# An antibody Fv against a PemK/MazF family toxin

The target is a type II toxin-antitoxin system PemK/MazF family toxin from Actinomycetes.

Target sequence: MPARGDVAWASMDPTVGREQAKHRQWLVLSEPALHRARGLIIAVPLTHTDRGWSTRVNLTPSGTSPTVAMCEQVKSMSLTRITRVDPAPYPVQLVNQVHEILTLLTGGR

Starting Fv, numbered sequentially along each chain: VH: QITLKESGPTLVKPTQTLTLTCTFSGFSLSTTGMSVSWIRQPPGKALEWLALIHSLGQKLNNPSLKSRLTVTKDTSKNQVVLTMTNMDPVDTATYYCARYEYYIPFDYWGQGTLVTVSS VL: DIQMTQSPSSLSTSVGDRVTITCRASQGVSYYLAWYQQKPGKAPKLLIYEASNLQSGVASRFSGSGSGTDFTFTISSLQPEDVATYFCQQYYSTQNTFGQGTKLEIK

Predicted complex (target, then binder):
Amino acid sequence: MPARGDVAWASMDPTVGREQAKHRQWLVLSEPALHRARGLIIAVPLTHTDRGWSTRVNLTPSGTSPTVAMCEQVKSMSLTRITRVDPAPYPVQLVNQVHEILTLLTGGR
Amino acid sequence: QITLKESGPTLVKPTQTLTLTCTFSGFSLSTTGMSVSWIRQPPGKALEWLALIHSLGQKLNNPSLKSRLTVTKDTSKNQVVLTMTNMDPVDTATYYCARYEYYIPFDYWGQGTLVTVSS
Amino acid sequence: DIQMTQSPSSLSTSVGDRVTITCRASQGVSYYLAWYQQKPGKAPKLLIYEASNLQSGVASRFSGSGSGTDFTFTISSLQPEDVATYFCQQYYSTQNTFGQGTKLEIK
Repeated sequence: MPARGDVAWASMDPTVGREQAKHRQWLVLSEPALHRARGLIIAVPLTHTDRGWSTRVNLTPSGTSPTVAMCEQVKSMSLTRITRVDPAPYPVQLVNQVHEILTLLTGGR
Repeated sequence: QITLKESGPTLVKPTQTLTLTCTFSGFSLSTTGMSVSWIRQPPGKALEWLALIHSLGQKLNNPSLKSRLTVTKDTSKNQVVLTMTNMDPVDTATYYCARYEYYIPFDYWGQGTLVTVSS
Repeated sequence: DIQMTQSPSSLSTSVGDRVTITCRASQGVSYYLAWYQQKPGKAPKLLIYEASNLQSGVASRFSGSGSGTDFTFTISSLQPEDVATYFCQQYYSTQNTFGQGTKLEIK
């Protein structure tokens, strides 16, 4: 069961055998109560390409390639799409920054 | 079993650079989600958070002091080092290091070290 | 930056009384709020995290409630050993901030 701040690996599932599935890393923003109640997560995708956009949060660990949360690409997805969960690897304050950007993008303060 | 201890000079002259070392035991910064933070308290005043370094090396700094602060870690020695430049008498305070476990802030503190800045 | 305002700044009351201290954040901090106890010459001690979760080894007379911007810390029945200064602290934002403190004394 994913927790807020975990990294979920989810395949963009081909329901037909011809499509190439790609595992993408997703930063989980939703709480376990939602996950248990509805079988869903709300998450943002991670990328290793830093374009410096204001809608993105830099999560990069020291001495590694860029890791950036793409806040504008938030998605809800079924738990059944998750193939792997890595325990929360980032400071919770950076996860909260992603939440703040989502709030701004959706008209909140 | 979990302990932290601050060490370094107790008297610093204005303009000098302060270097403090936090040595801890009973946990490791190799553990995912673990952080160590520096917090100071001027005599009789409120706590002021300075900086935090995370197990993966991410750093958070108090923005008002960012240009003066450097925080580094040595995971193999269980140490975190704070460097603060251009010290001033207003920086006189007790300096603490404290553990930050993932969602539980500052659950273990060192005893603190008083740093006096005067000529 | 998120400013934390505690009320009252000091409080004098009797053993056995219910004590209430409030903390207001200048912006919403969700449930990322902690309460600390500090006795003279000592480091702070964590009492409550996530607004309402009691830290291990902390007496059950201590409690916390609230979310967002308004938080309350309560001692259900004041004991002599509870004489201390109490601080709230938000850890929602990338700058952790503390309240100014509430000094608690016994009449």

All structures and outcomes here are computed predictions, not laboratory measurements.

## CDR-H3 and other loops around it

What does heavy-chain Y103M do in CDR-H3?

Predicted binding is about the same. The tyrosine only grazes target R4, whereas methionine rests against target V92, and light-chain Y31 stops packing against target E31. The starting Fv remains the working design.

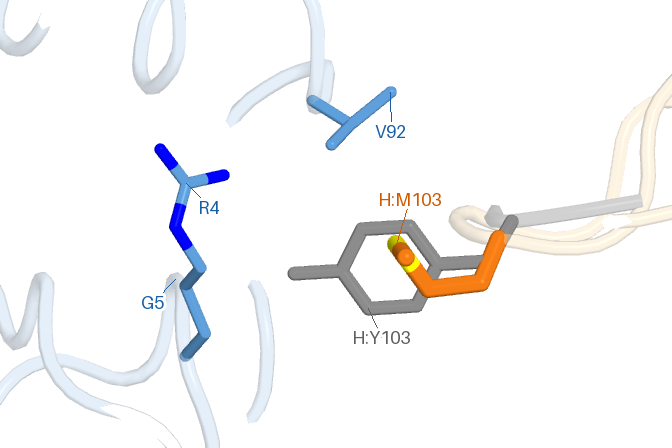
Heavy-chain Y103M near target R4, G5 and V92, with the old side chain gray, the new one orange and target residues blue. Dashes in these pictures mark polar contacts in a single prediction; only those that persist from model to model count as bonds in the text.

How does light-chain N53T fare in CDR-L2?

Predicted affinity is essentially unchanged. Neither residue makes lasting contact with the target, and the substitution is set aside.

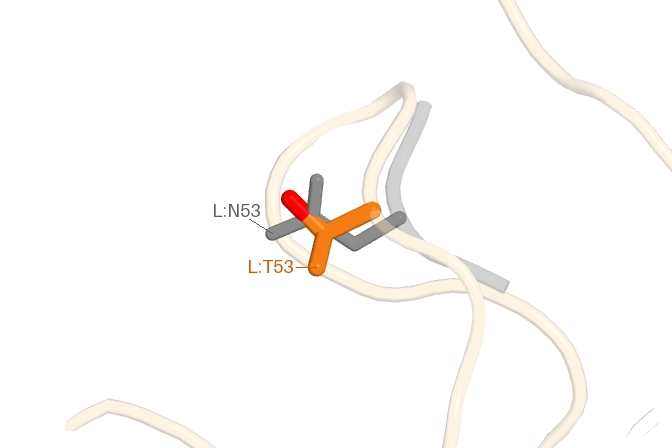
Light-chain N53T, with no target residue close enough to draw.

What happens when heavy-chain Y100R is paired with light-chain Y32R?

The pair is predicted to bind far more weakly, and the variant cannot be placed reliably. In the working design, heavy-chain Y100 in CDR-H3 hydrogen-bonds to target Q93, while light-chain Y32 in CDR-L1 bonds to target R4 and lies against V92 and N96. A positive charge near R4 may be repelled, but either substitution could be responsible.

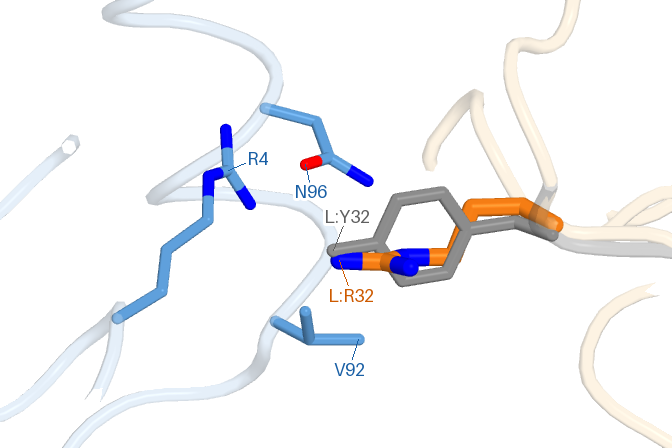
Light-chain Y32R laid onto the earlier design's pose, beside target R4, V92 and N96.

What about heavy-chain G33E/Y100T?

Predicted binding holds about level, so neither is kept. In CDR-H1, glutamate reaches target P87 where glycine merely brushed A88, while threonine gives up the bond to target Q93. Nearby contacts are both gained and lost, and may balance out.

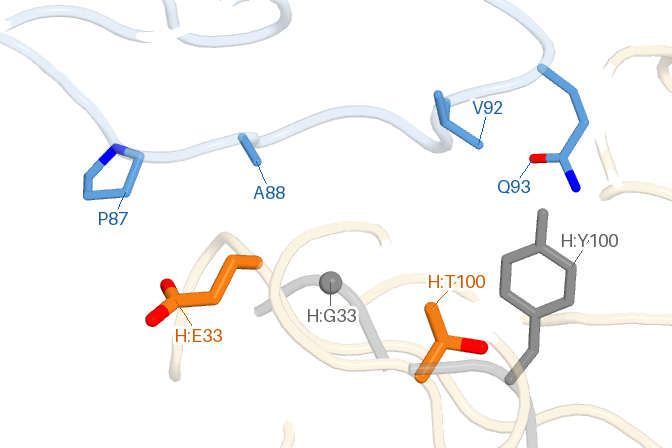
Heavy-chain G33E/Y100T with target P87, A88, V92 and Q93.

How does heavy-chain Y100T fare alongside light-chain N53T?

Predicted binding is stronger, and both enter the working design. Neither threonine contacts the target steadily, but heavy-chain H54, L60 and Y103 gain packing against target P89, P91 and G5, respectively, as some other contacts lapse. The smaller residue at heavy-chain 100 may let the loops settle differently, although it gave no gain with G33E and is not tested alone.

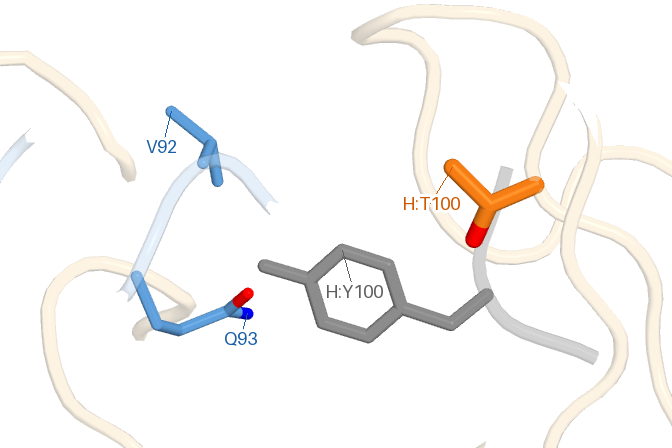
Heavy-chain Y100T with target V92 and Q93.

## CDR-H2 and CDR-L3

What follows from heavy-chain H54W in CDR-H2?

It is predicted to impair binding. Both rings lie against target P89, Y90 and P91, but histidine hydrogen-bonds to the backbone of A88 and P89, and tryptophan keeps only the P89 bond. The compact, polar ring may suit this loop better.

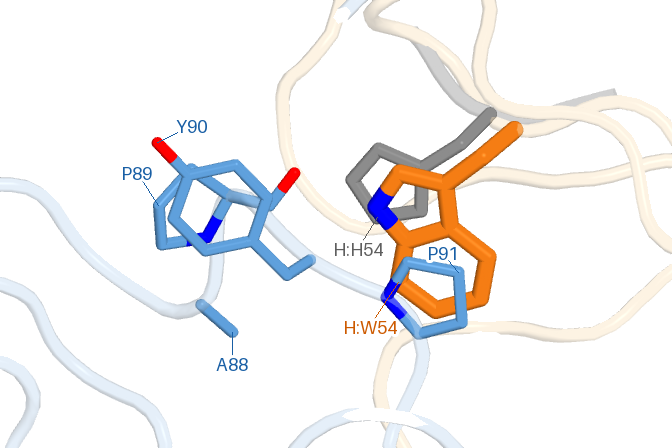
Heavy-chain H54W against target A88, P89, Y90 and P91.

What does light-chain Y92R do in CDR-L3?

Predicted affinity is much lower, and no dependable complex emerges. The tyrosine lies along a target helix, packing against and hydrogen-bonding to N96 and E100. Arginine could in principle pair with E100, but charge apparently cannot replace the ring's fit.

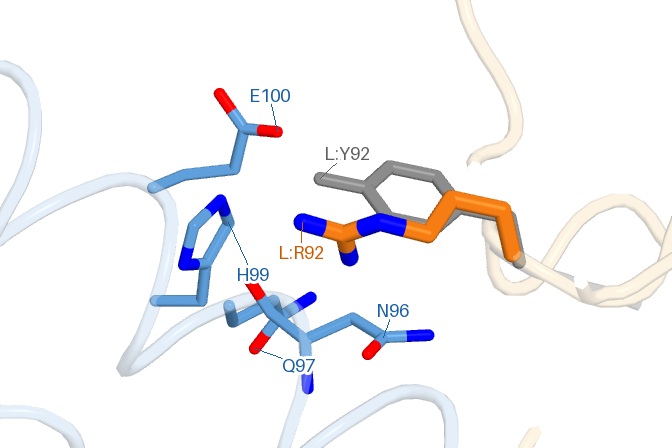
Light-chain Y92R laid onto the earlier design's pose, beside target N96, Q97, H99 and E100.

And heavy-chain L60E together with light-chain Y92W?

Predicted binding is far weaker, with the Fv's position left uncertain. Heavy-chain L60 in CDR-H2 touches target P91, Q93 and L94, a largely nonpolar patch that probably disfavors a charge. Tryptophan also lacks tyrosine's hydroxyl for bonding to target E100. The trial cannot separate these effects.

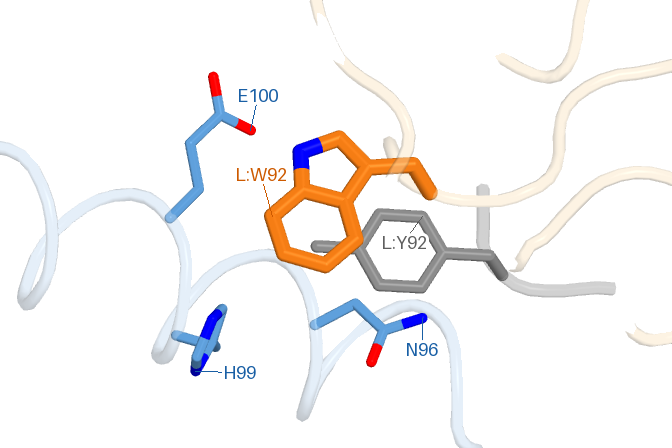
Light-chain Y92W with target N96, H99 and E100.

How does the design respond to heavy-chain G57F?

It is predicted to bind much more weakly. This CDR-H2 glycine skims target P61 and S62. Phenylalanine packs against P61, but heavy-chain H54, L56 and L60 lose contact with target Y90, P89 and Q93, respectively, suggesting that its bulk displaces the loop.

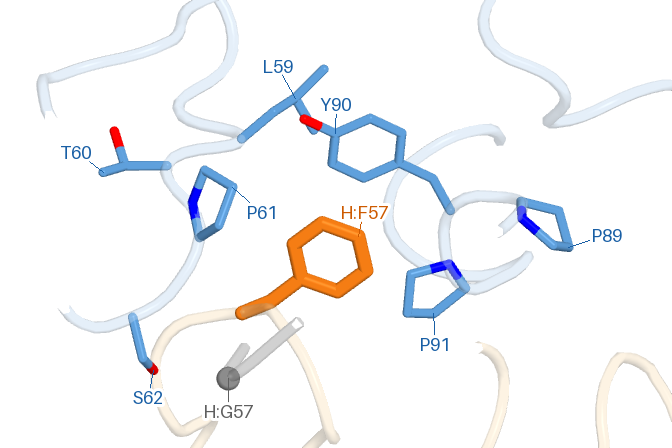
Heavy-chain G57F near target L59 to S62 and P89 to P91.

## CDR-H3 and CDR-H1

What is the effect of heavy-chain Y103D?

Predicted affinity is far lower. In the working design, this tyrosine hydrogen-bonds to the backbone of target R4 and G5 and nestles against them, A88 and V92. Aspartate holds none of these contacts, perhaps because it is short and shares the charge of nearby target D6.

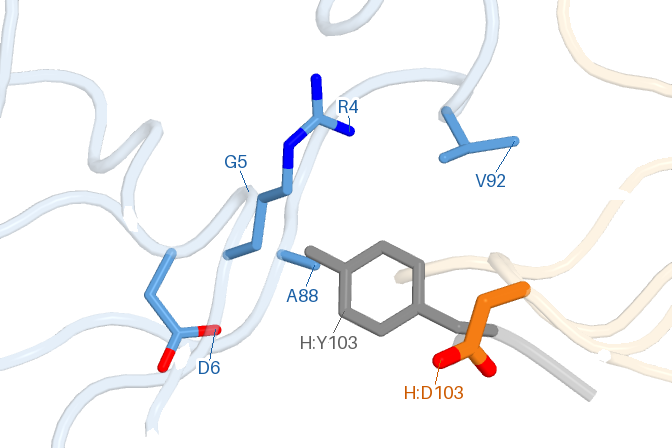
Heavy-chain Y103D with target R4, G5, D6, A88 and V92.

What about the adjacent substitution, heavy-chain Y102R?

It is predicted to improve binding and joins the working design. Arginine preserves the packing against target P87 and A88 and adds a salt bridge to target D6, the likely source of the gain.

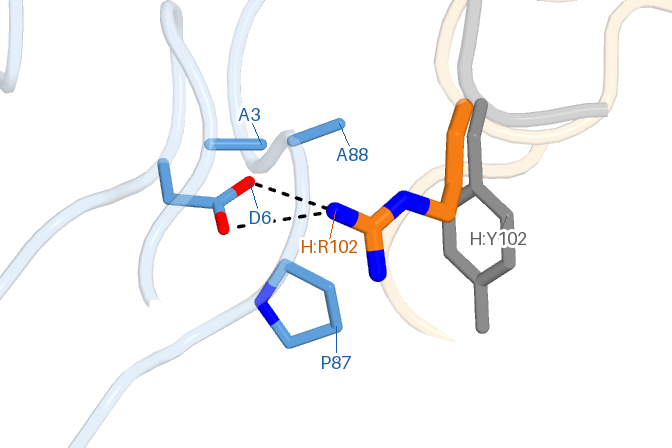
Heavy-chain Y102R with target A3, D6, P87 and A88.

What does heavy-chain S35G do in CDR-H1?

The variant is predicted to bind more tightly and becomes the working design. Neither residue has a steady target contact, so the effect is presumably indirect. Heavy-chain L52, L56 and Q58 gain packing against target P91, Y90 and T60, respectively, while heavy-chain H54 and L56 let go of target P89. Removing the side chain may give CDR-H2 room to shift.

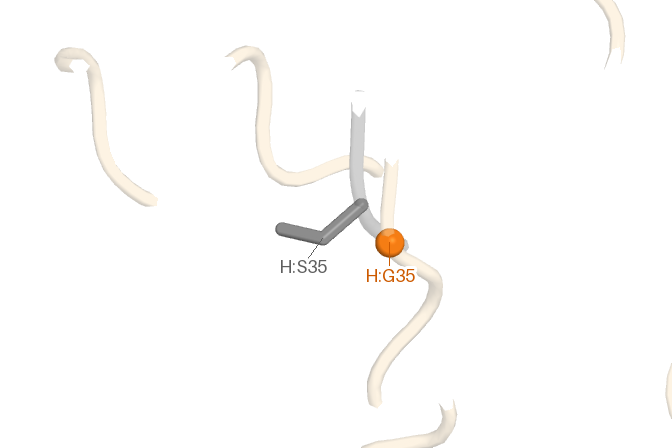
Heavy-chain S35G, with no target residue near enough to show.

## The loops around target A88 to V92

How does heavy-chain G57Q/Q58L fare?

Predicted binding is weaker. The new glutamine makes a backbone hydrogen bond to target S62, and leucine touches target P61 and Y90 where Q58 touched T60, P61 and P91. Heavy-chain K59 loses its backbone bond to target P61, which may matter, though neither substitution can be singled out.

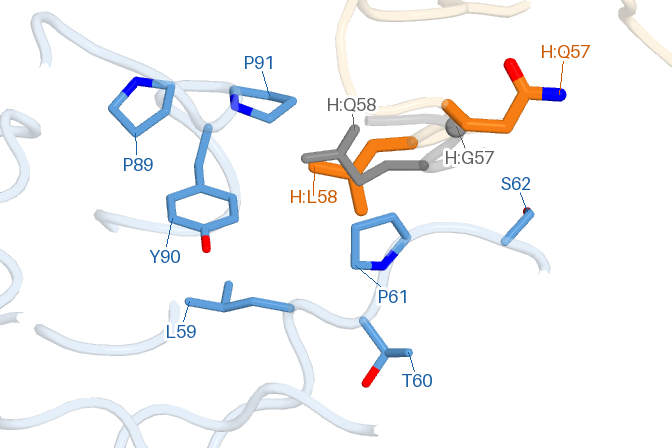
Heavy-chain G57Q/Q58L near target L59 to S62 and P89 to P91.

What happens with heavy-chain Y103R?

Predicted affinity is about the same, so tyrosine stays. Here it touches target A3 and A88 and hydrogen-bonds to D6. Arginine keeps the A88 contact, forms a salt bridge with D6 and bonds to the target R4 backbone, apparently an even exchange.

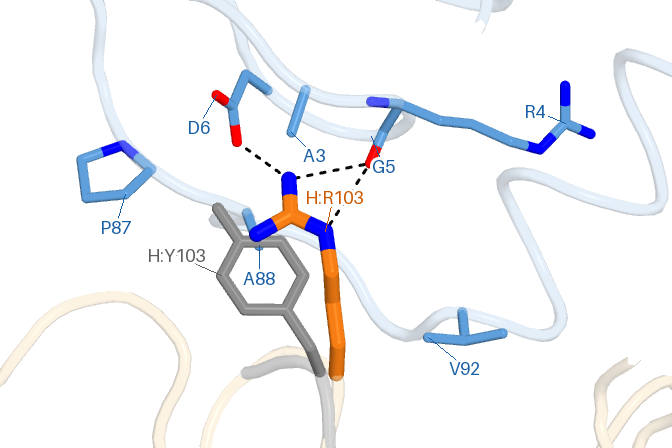
Heavy-chain Y103R with target A3 to D6, P87, A88 and V92.

What comes of combining heavy-chain H54F with light-chain Y32E?

Together they are predicted to impair binding severely. Phenylalanine keeps histidine's packing against target Y90 and P91 and adds P89. Glutamate hydrogen-bonds to target N96 but loses tyrosine's bond to R4 and its packing against V92 and N96. That loss is a plausible cause, but CDR-H2 also loses contacts with target T60 and P61, so the blame is unresolved.

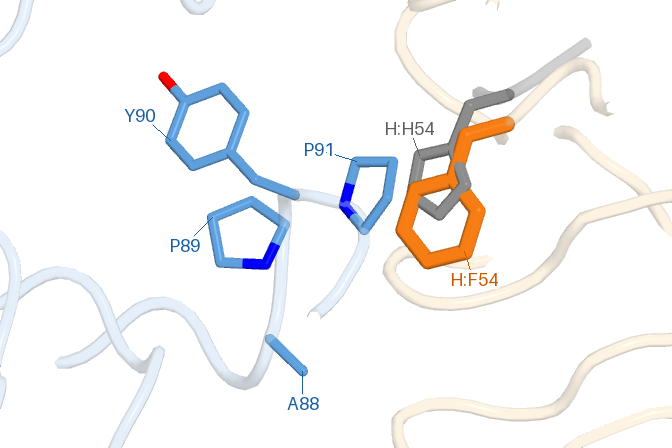
Heavy-chain H54F against target A88, P89, Y90 and P91.

What does heavy-chain L56D do in CDR-H2?

Predicted binding is much weaker, and no convincing bound arrangement is found. Leucine leans on the ring of target Y90, where a short, charged aspartate would probably be costly to bury.

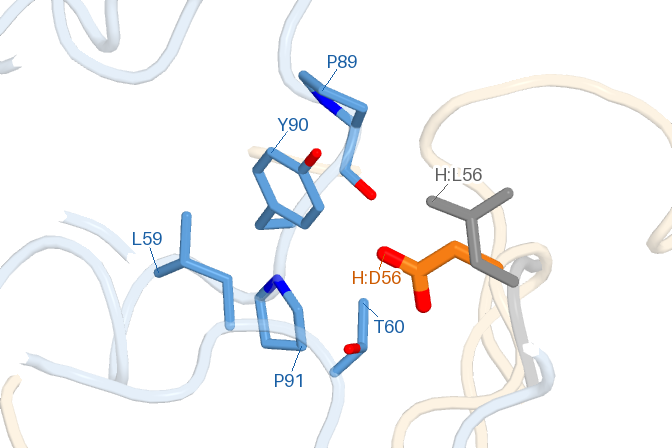
Heavy-chain L56D laid onto the earlier design's pose, near target L59, T60, P89, Y90 and P91.

## The whole interface

Which design ranks highest?

It carries heavy-chain S35G/Y100T/Y102R and light-chain N53T, and is predicted to bind far more tightly than the starting Fv.

Its sequence: VH: QITLKESGPTLVKPTQTLTLTCTFSGFSLSTTGMGVSWIRQPPGKALEWLALIHSLGQKLNNPSLKSRLTVTKDTSKNQVVLTMTNMDPVDTATYYCARTERYIPFDYWGQGTLVTVSS VL: DIQMTQSPSSLSTSVGDRVTITCRASQGVSYYLAWYQQKPGKAPKLLIYEASTLQSGVASRFSGSGSGTDFTFTISSLQPEDVATYFCQQYYSTQNTFGQGTKLEIK

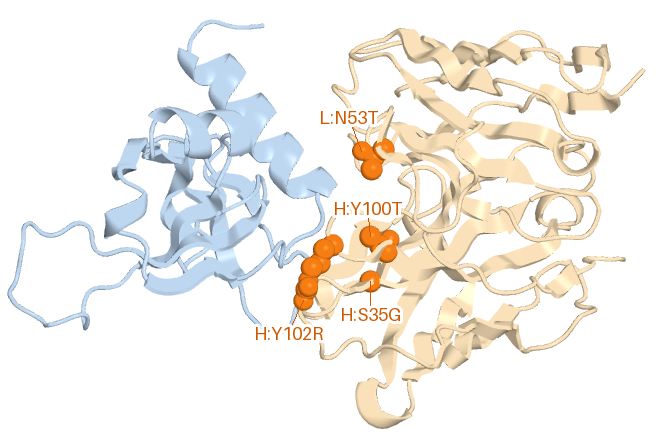
The final complex, with the target pale blue, the binder pale orange and side chains that differ from the start as orange spheres.

What does this target want from a binder?

The predictions favor nonpolar cover for target Y90, P91 and L94, supplied by heavy-chain L52, L56 and L60, with histidine preferred to tryptophan at heavy-chain 54. Beside them, they favor glycine at heavy-chain 57, with Q58 and K59 holding the target loop from T60 to S62. Light-chain Y32 and Y92 provide aromatic packing and hydrogen bonds around target R4, V92, N96 and E100.

Near target D6, the predictions favor arginine at heavy-chain 102 and a large residue at 103, where tyrosine, methionine and arginine fare similarly in the designs tested. Small residues at heavy-chain 35 and, less certainly, 100 appear to help indirectly.

They disfavor aspartate at heavy-chain 56 or 103, a bulky ring at heavy-chain 57 and arginine at light-chain 92. Charges at heavy-chain 60 or 100 and light-chain 32 also look risky, though that evidence comes only from paired substitutions.